# Mutating a helical minibinder against a Salinarimonas HTH protein

The target is an HTH cro/C1-type domain-containing protein from Salinarimonas, possibly just one domain of it. The binder is a 79-residue minibinder with four helices. All structures and binding effects here come from computation, not experiment.

Target: MTLKELLGSNVRAARNARGWSQALLAEKAGMAVNSVGRMERGEMGLSFKRIDAVANALDVEPAALFAVEPPVTPTPEKARLLHRIQVLLHRMSEEELLRLMRVVKAVET

Starting binder: SFERFLRRYAPQYANNGEFRRWFESVIAIYYFYRAQGYSGEEALRRIRLDVAESRPRMGDRERRLVRIILRIFRRAVNS

The predicted pose of the binder on its target:
């Protein structure tokens, strides 16, 4: 799976979780419908402007669009998704996790 | 903290929201590649290739921003 395919898959999953058509996402993101379709198929190059627009329309952070698992809407199920992410992170060394946590916390605050 | 970290390595970006958001995205992309079994250095190299492949859609400012993020991220991962 390429990075563009990961991004496209996560955008499609987030859009479907909201019950939105590609046309509705395109309208909310200020993009052409064809551009949304290309992004979801992994056929569009990376663009901060377009990724920010789509993330804002979907009410997610851009980083969520690069998660290994598709992002979910803010529901009671969010805690379960965070647990699945935690399982992935358990493959990292303790020192790598500590460094990552410091960077992540610094970015959030 | 991230602000303390940035003041040491890239103070001009400590309060830049765009920089912080894209740093978070680079973290997520890094773990995408690490989950595929790539080393830390190869993961960063692949991010650089992804940016290069996106050149027509990413302007000079955006490419410069990612280059700076990758330099800082490598230091944080290796330190």
């Amino acid at each position: 799976m390429t990075l563009k395919e990961l991004l496209g898959s996560n955008v499609r999953a987030a859009r479907n979780a909201r019950g939105w058509s590609q046309a509705l996402l395109a309208e909310k993101a200020g993009m052409a419908v064809n551009s949304v379709g290309r992004m979801e198929r992994g056929e569009m190059g990376l663009s901060f402007k377009r990724i920010d627009a789509v993330a804002n329309a979907l009410d997610v952070e851009p980083a969520a669009l690069f998660a290994v698992e598709p992002p979910v809407t803010p529901t009671p199920e969010k805690a379960r998704l965070l647990h699945r992410i935690q399982v992935l992170l358990h493959r990292m060394s303790e020192e790598e996790l500590l460094r990552l946590m410091r960077v992540v916390k610094a970015v959030e605050t | 903290s991230f602000e303390r970290f940035l003041r040491r390595y890239a103070p001009q970006y400590a309060n830049n929201g765009e920089f912080r958001r894209w740093f978070e995205s680079v973290i997520a992309i890094y773990y995408f590649y690490r989950a595929q079994g790539y080393s830390g250095e190869e993961a960063l190299r692949r991010i650089r290739l992804d940016v290069a492949e996106s050149r027509p859609r990413m302007g000079d400012r955006e490419r410069r921003l990612v280059r700076i993020i990758l330099r800082i991220f490598r230091r944080a991962v290796n330190s």

The site combines nonpolar target residues (L3, L6, F48, P62, F66), a loop running from M44 to S47, and charged side chains including K49, R50 and D52. Each variant is compared with the baseline, the best design so far. Mutated residues always belong to the binder.

## 1. W22Y and F32L

On helix 2, W22 packs against target F48, I51 and F66, and F32 against target M1, T2, L3 and L6. The predicted effect of these mutations on binding is strongly negative. No reliable pose emerges, perhaps because both replacements cover less nonpolar surface.

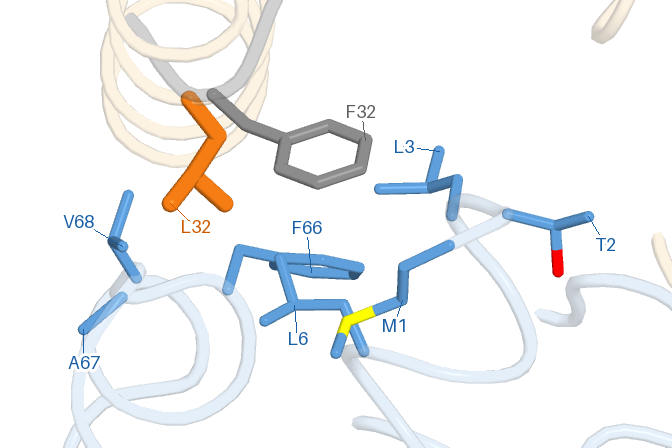
F32L near target L3 and L6, with the old side chain gray, the new one orange and target residues blue. Here and below, any dashes link polar atoms that lie close in one sampled model; the description keeps to bonds found in a majority of the models.

## 2. F2Y and R57K

F2 on helix 1 touches target V107, while R57 on helix 3 lies against target M44 and G45, near R38 and R50. Once both mutations are introduced, predicted binding is much weaker. The binder's placement becomes uncertain. Lysine retains the like charge, but that does not explain the decline.

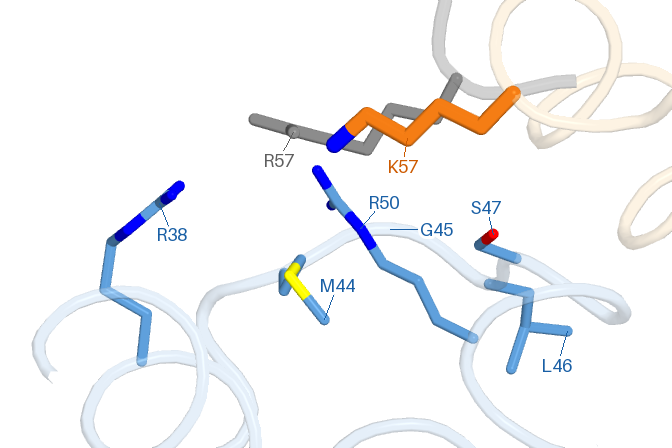
R57K near target R38, G45 and R50.

## 3. A28R and R34E

On helix 2, A28 rests on target F66 and R34 forms a salt bridge with target E96. In short, the prediction is much worse, with no dependable pose. Arginine may crowd F66, and glutamate could repel E96.

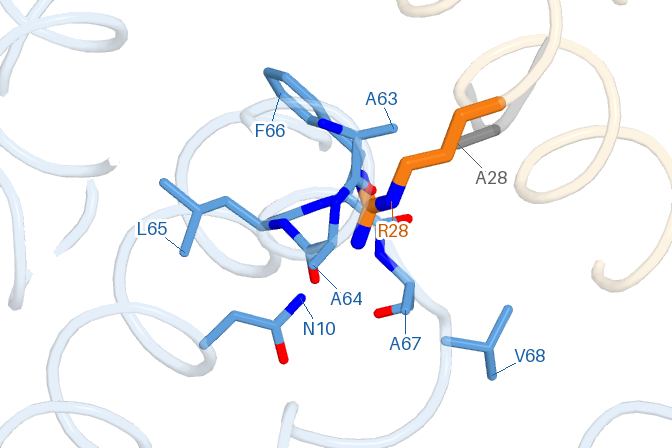
A28R near target A63 and F66.

## 4. I27V and S54R

I27 on helix 2 has no lasting target contact; S54 on helix 3 lies against target G45 and L46, hydrogen-bonding to the latter's backbone. Against the baseline, this variant is predicted to fare far worse. It finds no settled position, possibly because arginine is too large beside the loop.

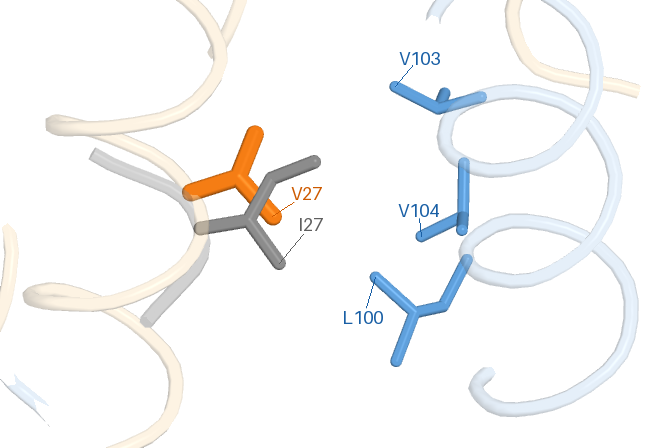
I27V near target L100, V103 and V104.

## 5. E18R, A28M and Q36N

E18 grazes target F48, A28 sits on F66, and Q36 brushes M1. The computed effect of these helix 2 mutations is strongly unfavorable. No convincing complex forms, and added bulk at position 28 is again a suspect.

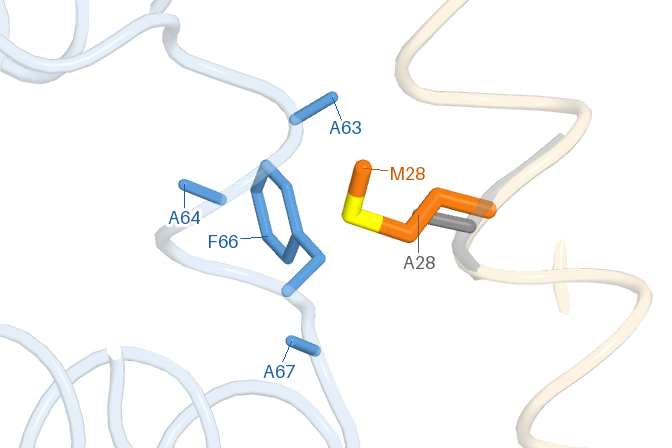
A28M near target A63 and F66.

## 6. A28N and F32L

A28 adjoins target F66, and F32 covers the target's N-terminal residues. With both replaced, the binder is expected to hold much more weakly. Its pose is unresolved. Asparagine puts a larger, polar group against a ring, while leucine may leave a gap.

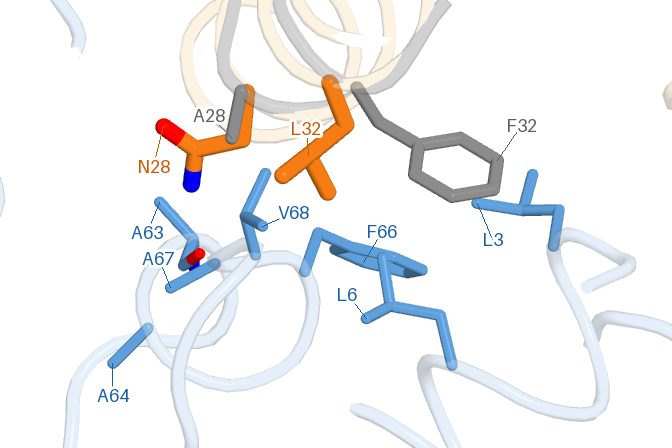
F32L and A28N near target L3, L6 and F66.

## 7. F2L, S25V and F32Q

F2 meets target V107, S25 on helix 2 meets F66, and F32 covers L3 and L6. The computed verdict is much worse, without a trustworthy pose. Glutamine probably suits those leucines poorly, though any of the mutations could be responsible.

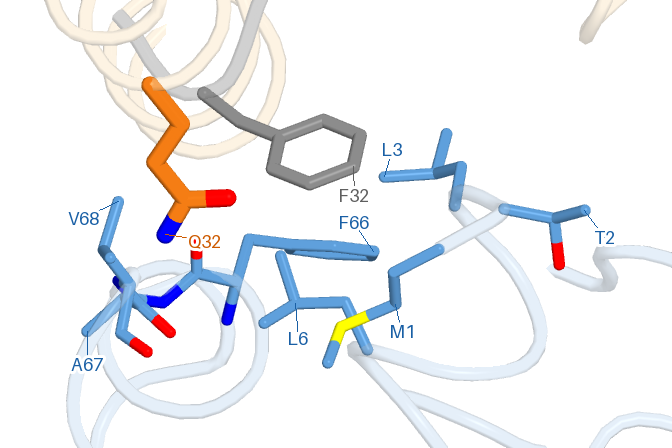
F32Q near target L3 and L6.

## 8. A35S, R57L and R61D

A35 on helix 2 grazes target L88, R57 sits near target R38 and R50, and R61 on helix 4 has no stable contact. Compared with the baseline, predicted binding is far better, and this variant becomes the new baseline.

The pose shifts: L57 packs on target G45, S35 brushes V68, and D61 stays free. Binder E18 pairs with target K49, while W22 leaves I51 to pack on K49 and hydrogen-bond to D52. Binder M58 loses target L46 and F48. Removing positive charge near the target's arginines plausibly helps, although no mutation is tested alone.

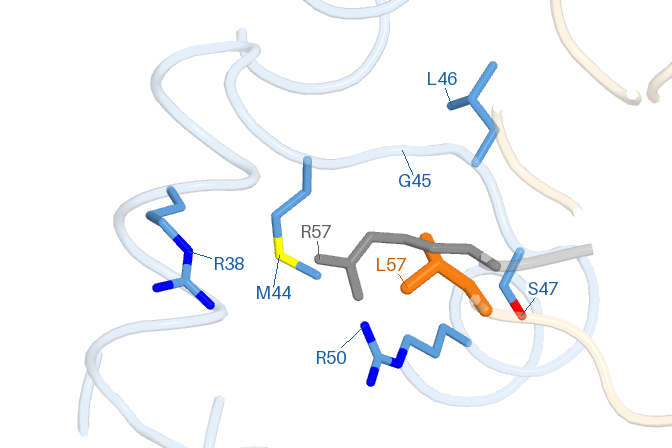
R57L near target R38, G45 and R50.

## 9. E18I and F32R

E18 now bridges to target K49, close to D52, and F32 packs on T2, L3, L6 and V68. The modelled effect on binding is strongly negative. No credible pose remains. Isoleucine cannot form the salt bridge, and arginine brings charge to a largely nonpolar patch.

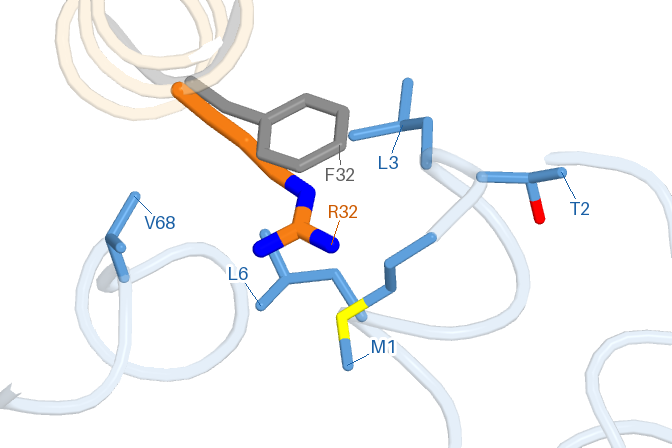
F32R near target L3, L6 and V68.

## 10. F32W and S54R

F32 occupies the patch around target L3, and S54 hydrogen-bonds to the backbone of target L46. With these mutations, predicted binding weakens sharply. The binder cannot be placed reliably; either larger side chain may overfill its space.

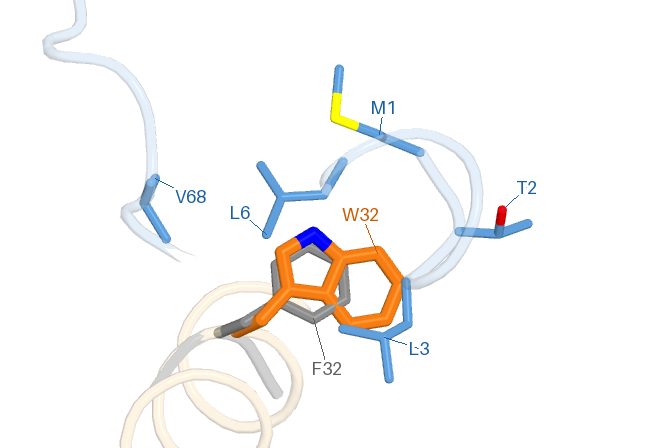
F32W near target L3, L6 and V68.

## 11. G17P, V26I and E41R

V26 on helix 2 packs against target F48, whereas G17 on the same helix and E41 on helix 3 make no sustained contact. In brief, the prediction is far worse.

None of the new residues holds a contact in the shifted pose. Binder F32 gains target M1, but E18 and W22 lose K49, and the W22 hydrogen bond to D52 breaks. Proline may distort the helix, or isoleucine may fit F48 poorly.

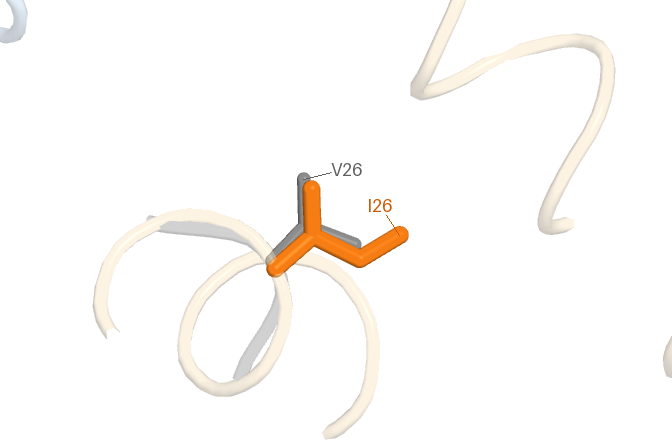
V26I, with no target residue close enough to be drawn.

## 12. R4K and S35V

R4 on helix 1 just reaches target E94, and S35 just reaches V68. Relative to the baseline, the variant is predicted to be much poorer.

Both new residues pack against those partners, and binder F32 gains target M1. However, the pose moves, separating binder E18 and W22 from target K49, and S25 from F48. Peripheral gains appear not to repay central losses.

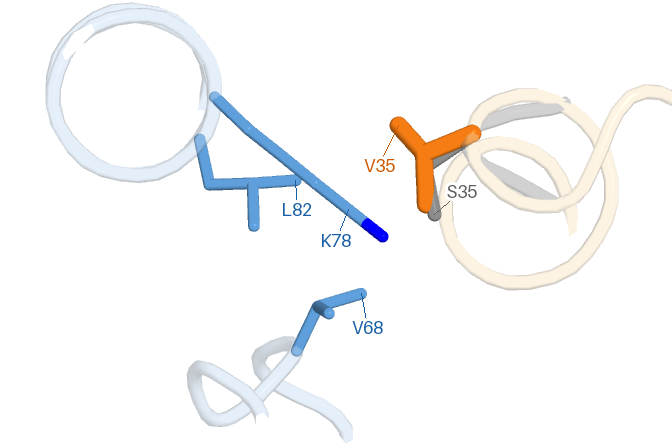
S35V near target V68, K78 and L82.

## 13. E24R and E62Y

E24 on helix 2 faces the like-charged target E61. E62 on helix 4 hydrogen-bonds to target S47 and the backbone of F48 and K49. The predicted effect on binding is negative.

R24 bridges to target E61, and Y62 packs on F48, K49 and D52, hydrogen-bonding to D52. As the pose shifts, binder R21 gains target N56 and W22 trades K49 and its D52 bond for I51 and P62, while E18 loses its salt bridge. Tyrosine lacks glutamate's backbone bonds, which may outweigh the gains.

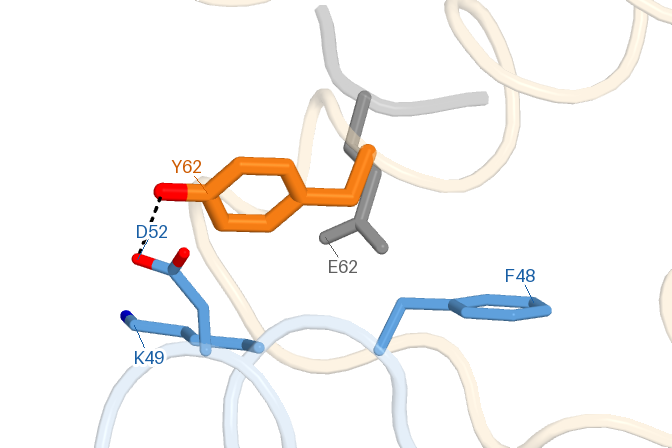
E62Y near target F48, K49 and D52.

## 14. Y33L and V66F

Y33 on helix 2 contacts target L3, and V66 on helix 4 contacts F48. Once both are mutated, the binder is predicted to be much weaker. No clear pose survives, perhaps because phenylalanine crowds the already enclosed F48.

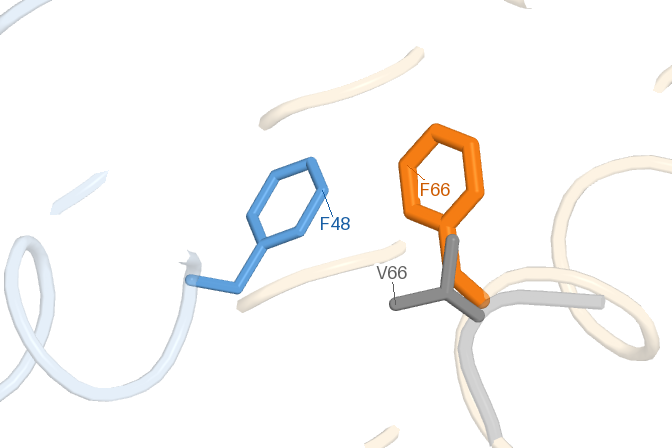
V66F near target F48.

## 15. E24K and L49Q

E24 still lies near target E61, while L49 on helix 3 has no steady partner. In a word, the prediction is better, and both mutations join the baseline.

The pose adjusts, with K24 grazing target A63 and Q49 remaining free; binder E53 loses its salt bridge to target K4. Relief of repulsion from E61 may contribute. The earlier arginine offered that too, but came with E62Y.

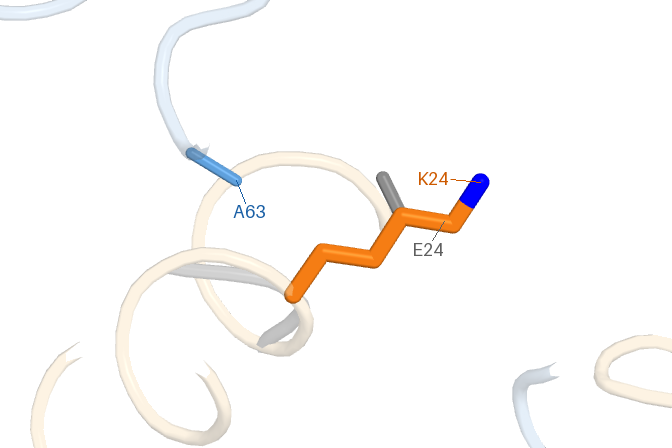
E24K near target A63.

## 16. E3W, F23D and L57F

E3 on helix 1 and F23 on helix 2 have no persistent target contacts, and L57 rests on target G45. Against the baseline, computed binding is far worse.

F57 keeps G45, W3 skims target E94, and D23 touches no target residue consistently. The displaced binder links R21 to target N56, but W22 loses K49 and its D52 bond, and S25 loses F48. Aspartate may disrupt the binder's own packing.

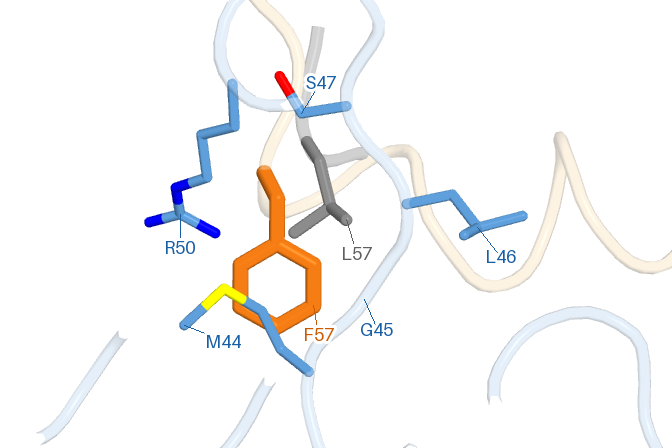
L57F near target M44, G45 and R50.

## 17. W22L, F32L and Q36M

W22 packs on target F48, K49 and D52, F32 covers the L3 patch, and Q36 hydrogen-bonds to the backbone of M1. The expected effect on binding is strongly negative, leaving no believable pose. The loss of aromatic surface and of hydrogen-bonding groups is a likely cause.

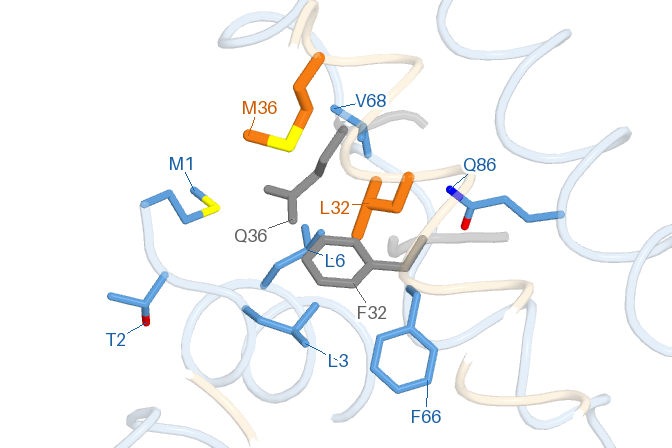
F32L and Q36M near target M1, L3 and L6.

## 18. F2Y, E18H and R21Q

F2 packs on target A106 and shares a backbone hydrogen bond with it. On helix 2, E18 and R21 form salt bridges with target K49 and D52, respectively. With these mutations, predicted binding becomes much weaker.

Y2 disengages, H18 hydrogen-bonds to D52, and Q21 keeps only target P62. Binder W22 and S25 shift toward target I51, F66 and A63; W22 leaves K49, and S25 and I29 leave F48. The salt bridges may have helped hold the helix in register.

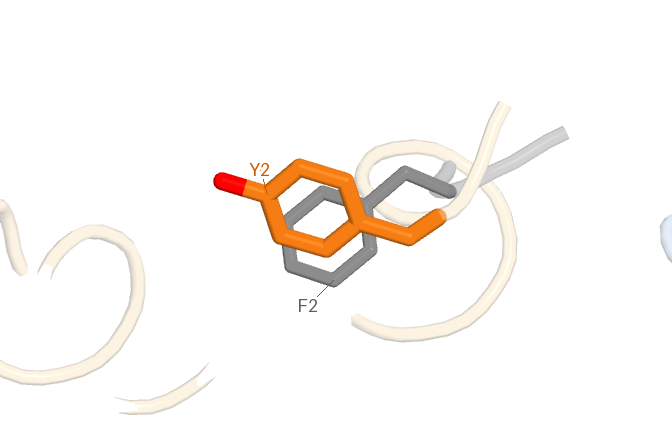
F2Y, with no target residue close enough to be drawn.

## 19. Y31R and S54G

Y31 on helix 2 packs on target V104, and S54 bonds to the backbone of target L46. The computed verdict is better, so both mutations are kept.

R31 has no stable contact, and G54 only skims target G45 and L46. Binder L57 gains target M44 and S47, and E53 regains K4, although Y33 loses L3. Glycine may let helix 3 settle against the loop, consistent with arginine's poor showing, but its contribution is not isolated.

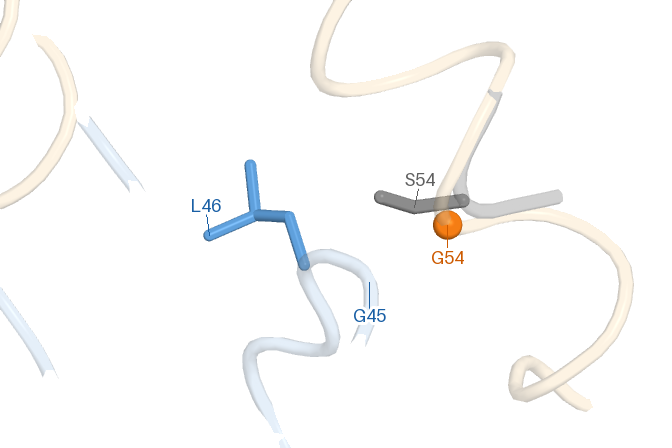
S54G near target G45 and L46.

## What the target favors

The best design is variant 19, predicted to bind far better than the start through a confidently modelled interface. It carries E24K, Y31R, A35S, L49Q, S54G, R57L and R61D.

Final binder: SFERFLRRYAPQYANNGEFRRWFKSVIAIYRFYRSQGYSGEEALRRIRQDVAEGRPLMGDDERRLVRIILRIFRRAVNS

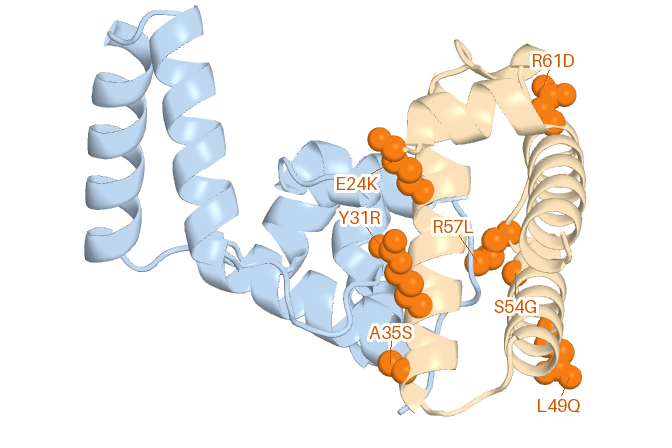
The final complex, with the target pale blue, the binder pale orange and the side chains that differ from the start as orange spheres.

Because mutations came in groups, individual preferences remain inferences. The predictions favor enclosing target F48 with binder W22, S25, V26, I29 and V66, mostly nonpolar side chains of closely matched size. They also favor phenylalanine at binder position 32, over target L3, L6 and V68; every variant replacing it fares far worse.

Polar contacts appear to position this core: binder R21 and W22 engage target D52, E53 pairs with K4, and the carboxylate of E62 meets S47 and the backbone of F48 and K49. Beside the target's M44–S47 loop, the predictions favor a tiny residue at binder position 54 and an uncharged, aliphatic one at 57.

They disfavor bulk at binder positions 28, 54 and 66, like charges near target R38, R50 and E61, and peripheral contacts gained at the expense of those around F48, K49 and D52.